# Nanobody variants against a DUF952 domain-containing protein

The target is a DUF952 domain-containing protein from Rhodococcus: MNECIFHVALADDWEGAQRFGEYEGSTRAKTLDQVGFVHAATAGDLEHVLATVYGDLRLPLVVVVVDQDALLAAGVSIRWDERNPSPPGADTRVHRILGAIPLDPDIVLDVLPIEEVGGEWLVPDVSAYTLRDTSR

The starting nanobody, numbered sequentially along its chain, is: QVQLQESGGGLVQAGGSLRLSCAASERIYSFNSMGWYRQAPGKEREFVATIRSDGNTYYADSVKGRFTISRDNAKNTVYLQMNSLKPEDTAVYYCAALEIDDEDIYFYWGQGTQVTVSS

Co-folded model of the target and the binder:
């Protein structure tokens, strides 16, 4: 198992996806069809993405925890931002999921509410999903 | 082509202060945010602080109350004032800019500046 990736979704859009068995949202209120992909962050970037992309948004948000290997096995491709490489010792920071996210519990491992306190989004505890599984 | 250049790193004793600077080749208000990450040896890179184009600031819990991010639009420069430094703040500090362009998210990185806090 490789590292999980994290998508920030409007809670209403995620709830709506339950009716169809897959999620077709993207950044803020945009859709997969409008953007061409679903954005996902690493755990380390989640706070910066929340602050920058969602800092002025006051609608309920959730973090969707996605298992990359399971998503790939389901036939959904993932690409990386190649414009400016990450600093040494880091992978690309922005994942582009090139298709809808199936609402399969092997793919979507958790959906965590994001609390707003004092005008800031508080990153939920995702530490259970940041460990690499090297025991294969 | 976006270029970010950090300066102001160095060696400082615990309890001391440093001010980092990041000069940008483009007007800094053109980015949706600019900020700082750090990476200590053997650890993952971590978010430190960012300032949005609207002036709002955000800090990691580990630095809140000790570090202050600010900007000077006329000089195209973002600053990180680091006070009450601890040995665990030792890291390479990277300036980062985040741009949202055509609904895509892009990060731009500086080359890094070393901060070493001695006990």
């Amino acid at each position: 198992m490789n590292e999980c990736i994290f998508h920030v979704a409007l809670a209403d859009d995620w709830e709506g996806a339950q009716r169809f068995g897959e999620y077709e949202g993207s950044t803020r209120a945009k859709t997969l069809d409008q953007v061409g992909f679903v954005h996902a962050a690493t755990a380390g970037d989640l706070e910066h993405v929340l602050a920058t992309v969602y800092g002025d948004l006051r609608l309920p948000l959730v973090v969707v925890v996605v298992d990359q290997d399971a998503l790939l096995a389901a036939g959904v491709s993932i690409r990386w931002d190649e414009r400016n490489p990450s600093p040494p010792g880091a992978d690309t920071r922005v994942h582009r999921i090139l298709g809808a996210i199936p609402l399969d519990p092997d793919i979507v491992l958790d959906v965590l509410p994001i609390e707003e306190v004092g005008g800031e989004w508080l990153v939920p505890d995702v530490s259970a999903y940041t460990l690499r599984d090297t025991s294969r | 082509q976006v270029q970010l250049q950090e300066s102001g790193g160095g060696l400082v004793q615990a309890g001391g202060s440093l001010r980092l600077s990041c000069a940008a080749s483009e007007r800094i208000y053109s980015f949706n945010s600019m900020g700082w990450y750090r990476q200590a040896p053997g650890k993952e890179r971590e978010f430190v602080a960012t300032i949005r184009s609207d002036g709002n600031t955000y800090y990691a819990d580990s630095v809140k109350g000790r570090f202050t991010i600010s900007r000077d639009n006329a000089k195209n420069t973002v600053y990180l004032q680091m006070n009450s430094l601890k040995p665990e703040d030792t890291a390479v500090y990277y300036c980062a800019a985040l741009e949202i362009d055509d609904e895509d998210i892009y990060f731009y990185w500086g080359q890094g500046t070393q901060v070493t806090v001695s006990s």

All structures and binding effects described here are computed; none is measured.

## The binder's CDR loops

The first mutant carries Thr57Leu in CDR2, where the old contacts are unknown because the starting design has no reliably modelled binding mode. Given this replacement, the binder will likely bind about as before. Its placement remains uncertain, and the starting design stays the running best.

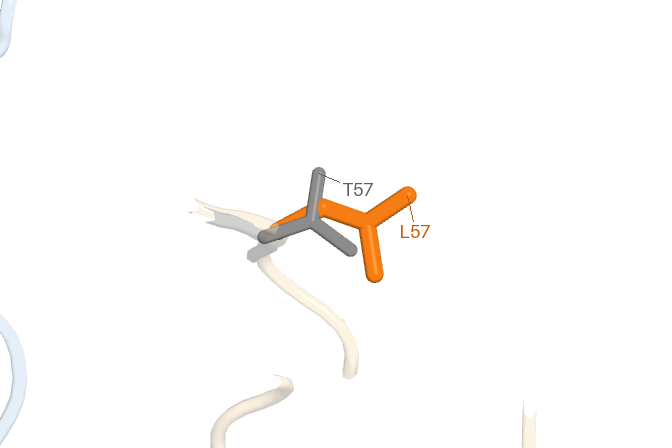
Thr57Leu, with no target residue near enough to draw; close-ups show old side chains in gray, new ones in orange and target residues in blue. Each close-up shows one of several predicted models, with close polar atoms joined by dashes; a bond that most other predictions lack is treated as absent in the text.

Asn32Asp alters CDR1, again at a residue of unknown contacts. According to the model, it probably enhances recognition of the target, and it is carried forward. The binder now adopts a defined position, but Asp32 only grazes target Thr52, which does not explain the gain.

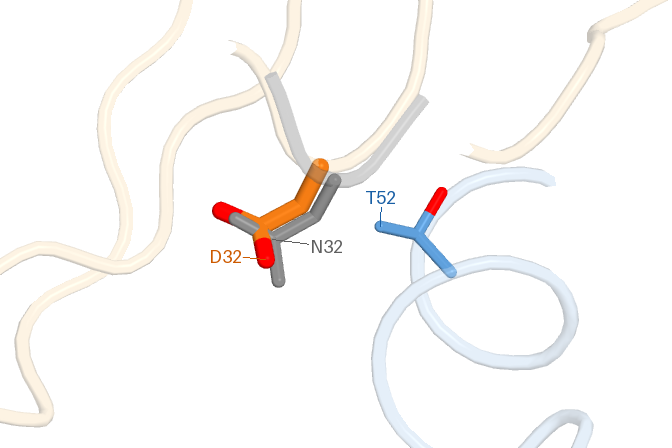
Asn32Asp beside target Thr52.

Tyr59Phe/Tyr106Ile replaces a CDR2 tyrosine that brushes target Glu47 and a CDR3 tyrosine resting against target Asp81 and Arg83. Applied to the running best, the pair is predicted to favor binding, and both are kept. Phe59 still brushes Glu47, while Ile106 retains only the Arg83 contact. Target Arg83 gives up salt bridges to binder Glu99 and Asp101 and a hydrogen bond to binder Tyr108, pairing instead with binder Asp104. Binder Phe107 gains a backbone hydrogen bond to target Asn84. CDR3 may be better seated, although neither replacement can be credited alone.

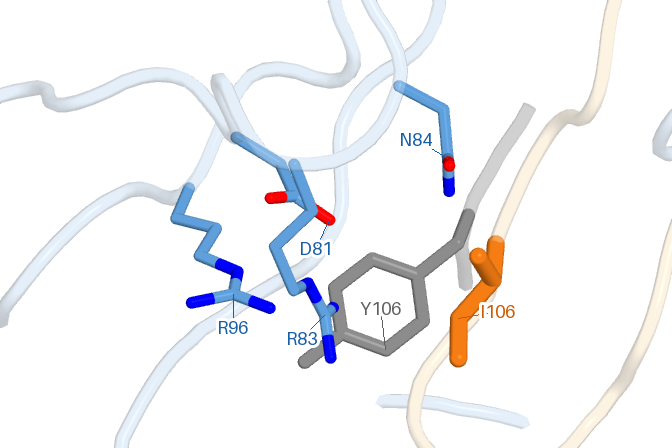
Tyr106Ile among target Asp81, Arg83, Asn84 and Arg96.

Ile105His changes a CDR3 residue lying against target His39 and Val53. In brief, the prediction is far worse binding. The mutant cannot be placed reliably, perhaps because a polar ring fits poorly where a branched hydrocarbon sat.

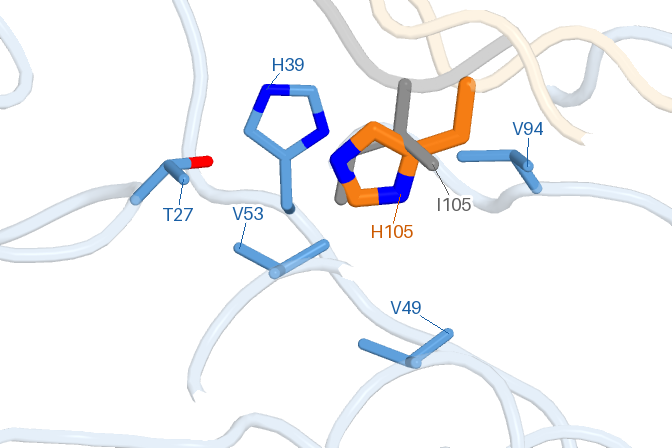
Ile105His with target Thr27, His39 and Val53.

## Around target His48 and Thr52

Thr50Tyr replaces a CDR2 threonine that nestles against target His48 and hydrogen-bonds to it. The computed outcome is a greatly destabilized complex. No convincing arrangement emerges, suggesting that tyrosine is too large for this spot on the target helix.

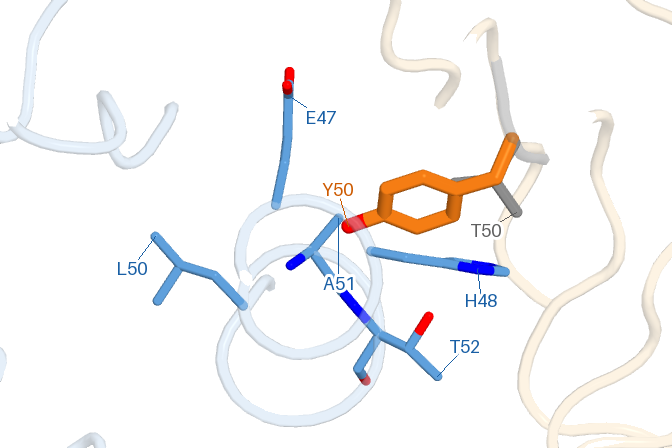
Thr50Tyr with target Glu47, His48, Ala51 and Thr52.

Thr50His puts a smaller ring at the same contact with target His48. Compared with the running best, it is expected to bind far worse. The binding mode is again unresolved; histidine can form hydrogen bonds, but probably not with threonine's compact geometry.

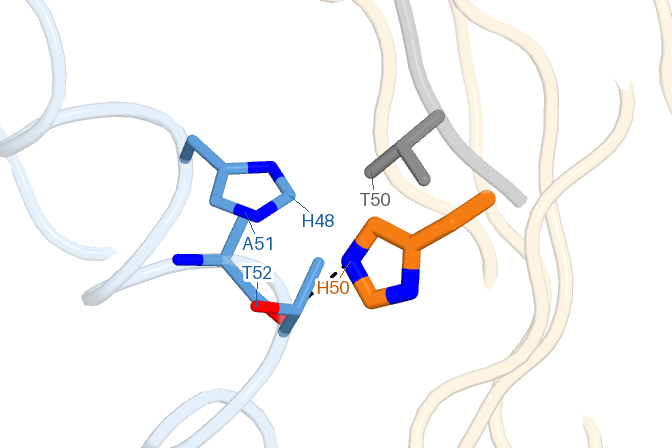
Thr50His near target His48, Ala51 and Thr52.

Ser33Met removes a CDR1 serine that hydrogen-bonds to target His48 and Thr52 and sits against the latter. With this replacement, the binder will likely bind much more weakly. The model finds no dependable complex, plausibly because methionine adds length and lacks the hydroxyl.

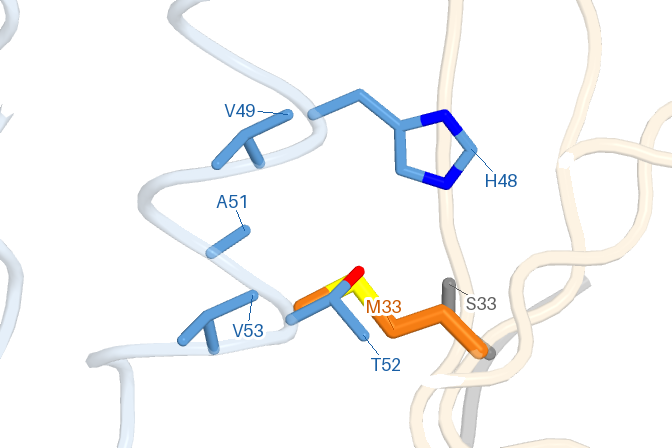
Ser33Met with target His48, Val49 and Thr52.

Leu98Asp changes a CDR3 leucine covering target His48, Val49 and Thr52. According to the model, it probably impairs recognition severely. New contacts cannot be assigned, but burying a carboxylate in place of a hydrocarbon is likely to be costly.

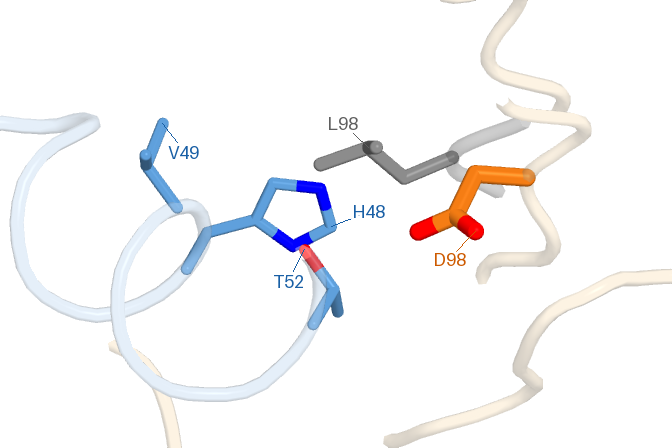
Leu98Asp facing target His48, Val49 and Thr52.

## The target helix and its surroundings

Tyr58His replaces a CDR2 ring that leans on target Ala51 and Glu120. Applied to the running best, it is predicted to favor binding and is retained. His58 hydrogen-bonds to target Glu47 and Glu120 and lies against Glu47 and Ala51. Binder Arg52 now rests on target Thr52, shifting its hydrogen bond from that residue's backbone to that of Gly55. Histidine's ring nitrogens probably suit the two acidic neighbors.

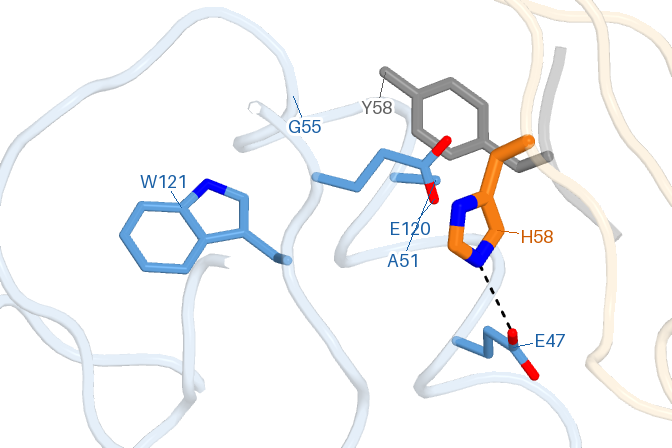
Tyr58His among target Glu47, Ala51 and Glu120.

Phe107Asp alters a CDR3 residue that contacts target Asp45, His48, Val49 and Val94 and makes a backbone hydrogen bond to Asn84. The predicted verdict is far worse. The complex loses its defined arrangement, presumably because aspartate cannot fill the ring's space and brings like charge toward target Asp45.

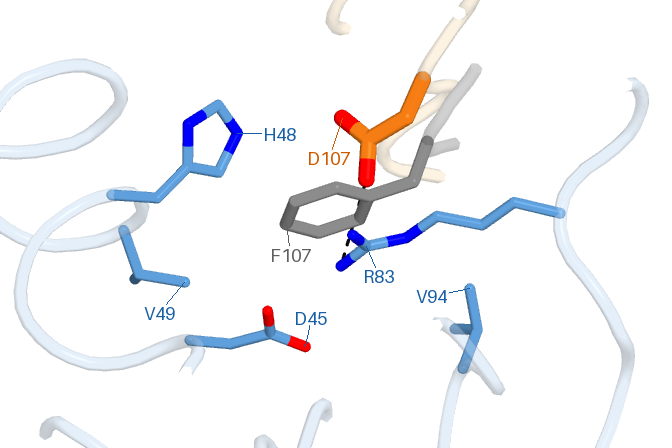
Phe107Asp with target Asp45, His48, Val49 and Val94.

His58Phe/Glu103Tyr replaces the histidine bonded to target Glu47 and Glu120, along with a CDR3 glutamate that has a backbone hydrogen bond to target His39. The modelled outcome is a much less stable complex. Phe58 touches target Ala51 and Glu120 without either hydrogen bond, and binder Arg52 loses hold of target Gly55. Tyr103 keeps the His39 bond, adds bonds to target Thr27 and Lys30, and rests against Lys30 and Val35. The CDR2 losses may outweigh these additions, but the two effects cannot be separated.

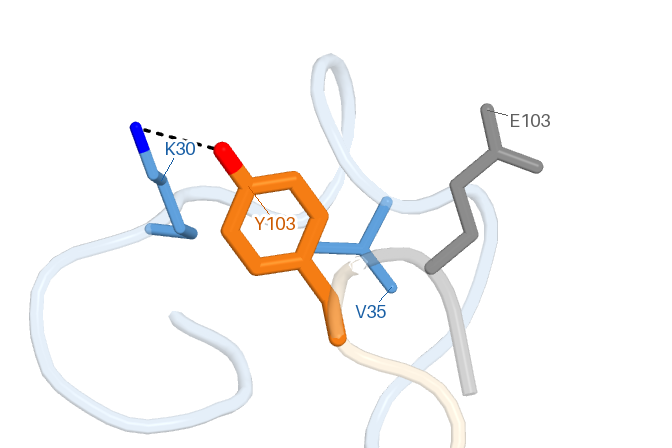
Glu103Tyr beside target Lys30 and Val35.

Ser33Thr adds a methyl group to the serine bonded to target His48 and Thr52. Against the running best, this mutant is expected to bind far worse. It has no trustworthy placement despite keeping a hydroxyl, which suggests that there is little room beyond serine.

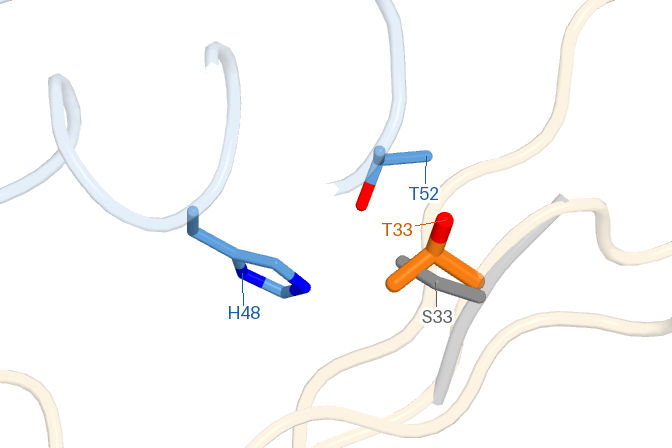
Ser33Thr near target His48 and Thr52.

Leu98Asn substitutes a neutral amide for the leucine on target His48, Val49 and Thr52. Given this replacement, the binder will likely bind far less well. As with aspartate, no clear binding mode results, so loss of nonpolar surface is a likelier cause than charge alone.

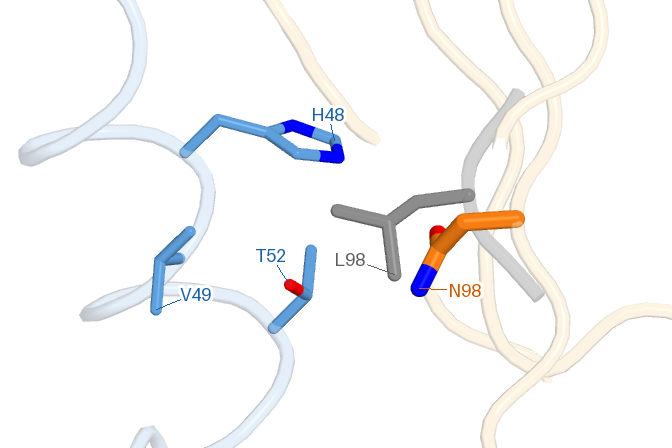
Leu98Asn facing target His48, Val49 and Thr52.

## The middle of CDR3 and the CDR2 contacts

Glu103Gly removes the side chain from the residue whose backbone bonds to target His39. According to the model, it probably enhances recognition, and it joins the running best. The backbone bond now goes to target Thr27, which binder Ile105 also reaches, while binder Phe107 loses contact with target His48. Glycine's flexibility may let the loop settle more comfortably.

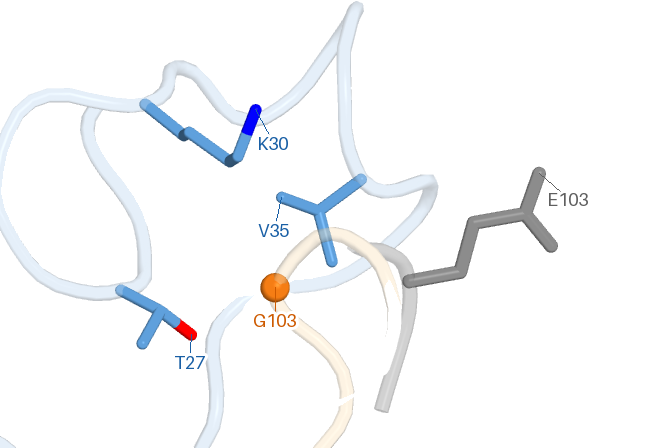
Glu103Gly with target Thr27, Lys30 and Val35.

Ile105Thr/Tyr108Lys replaces the isoleucine lying against target Thr27, His39 and Val53 and a tyrosine resting on target Asn84. Applied to the running best, the pair is predicted to disfavor binding strongly. Thr105 touches and hydrogen-bonds to His39 but loses the other two partners. Lys108 only skims Asn84, and binder Phe107 loses its backbone bond there. Reduced packing at either position could be responsible.

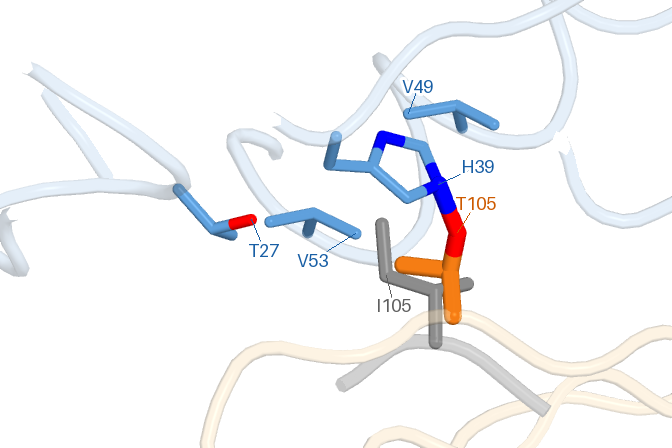
Ile105Thr among target Thr27, His39, Val49 and Val53.

Thr50Ile keeps the branched shape of the threonine bonded to target His48 but removes its hydroxyl. In short, the prediction is far worse. The binder's position becomes uncertain, and the three replacements here together suggest a need for both small size and a hydroxyl.

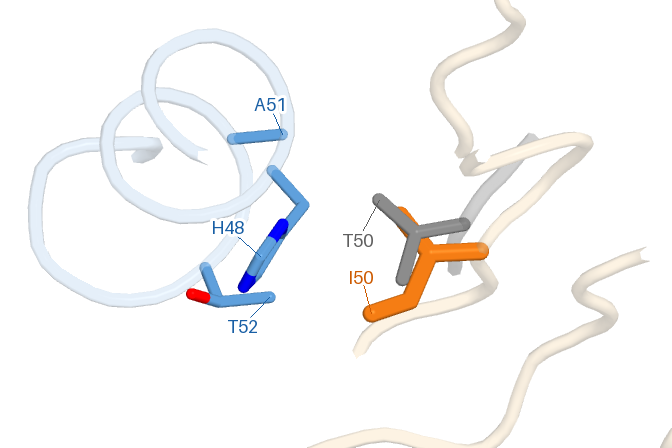
Thr50Ile near target His48, Ala51 and Thr52.

Phe59Ile/Asp104Glu changes a ring in slight contact with target Glu47 and an aspartate that lies against target Phe37 and forms salt bridges with Arg83 and Arg96. The computed outcome is a less stable complex. Ile59 makes no consistent contact. Glu104 preserves the aspartate's interactions but approaches target Asp81, so repulsion may contribute, although neither replacement is tested alone.

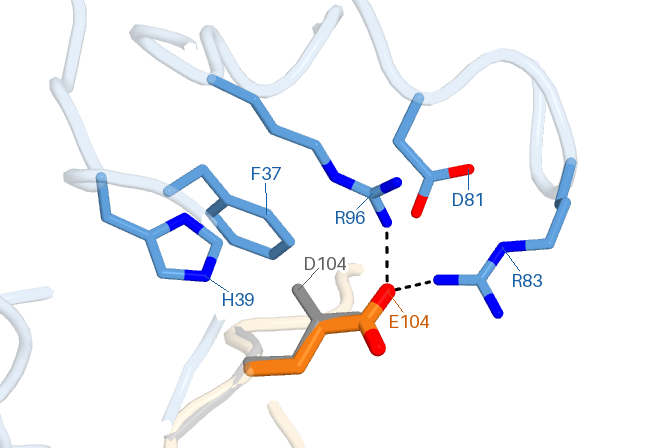
Asp104Glu with target Phe37, Asp81, Arg83 and Arg96.

Ile105Asn places an amide where isoleucine meets target Thr27, His39 and Val53. Relative to the running best, it is expected to bind far worse. Asn105 keeps only His39, adding a backbone hydrogen bond to it. Binder His58, Gly103 and Phe107 gain contacts with target Glu120, His39 and His48, respectively, but these apparently cannot make up for the lost nonpolar packing.

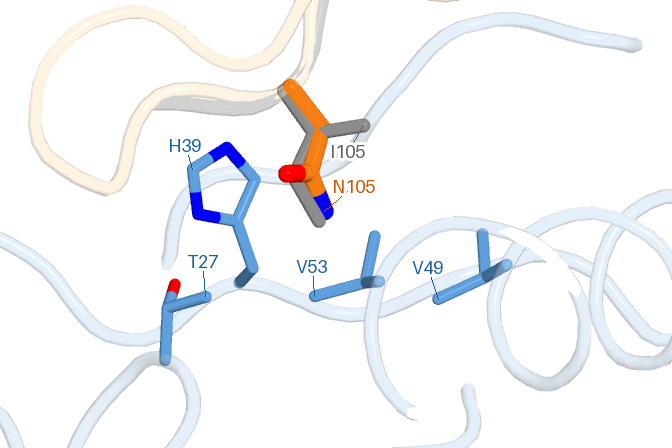
Ile105Asn among target Thr27, His39, Val49 and Val53.

## The whole interface

The overall best design carries Asn32Asp/Tyr58His/Tyr59Phe/Glu103Gly/Tyr106Ile. It has a confidently modelled interface and is predicted to bind far better than the start.

Its sequence is: QVQLQESGGGLVQAGGSLRLSCAASERIYSFDSMGWYRQAPGKEREFVATIRSDGNTHFADSVKGRFTISRDNAKNTVYLQMNSLKPEDTAVYYCAALEIDDGDIIFYWGQGTQVTVSS

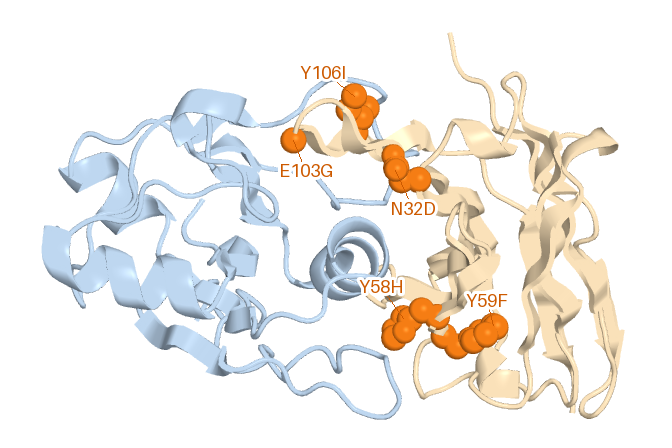
The final complex, with the target pale blue, the binder pale orange and side chains that differ from the start as orange spheres.

Against the target helix bearing His48, Val49 and Thr52, the predictions favor small hydroxyl residues, specifically binder Ser33 and Thr50, alongside hydrophobic Leu98 and Phe107. Histidine is preferred at binder position 58, where it bonds to target Glu47 and Glu120. Binder framework residues Tyr37 and Phe47 also meet this helix, and Tyr94 and Trp109 meet target Pro87, although no mutant tests them.

In CDR3, the predictions favor glycine at 103 and nonpolar Ile105 against target Thr27, His39 and Val53. Binder Asp104 pairs with target Arg83 and Arg96, but the preference for it, as for Phe59 and Ile106, rests on double mutants. Binder Asp32 is favored for reasons its contacts do not reveal.

The predictions argue against extra bulk at binder positions 33 and 50, polar or charged side chains at 98, 105 and 107, and possibly a longer acid at 104. Additional hydrogen bonds do not guarantee better predicted binding when existing interactions are lost along the way.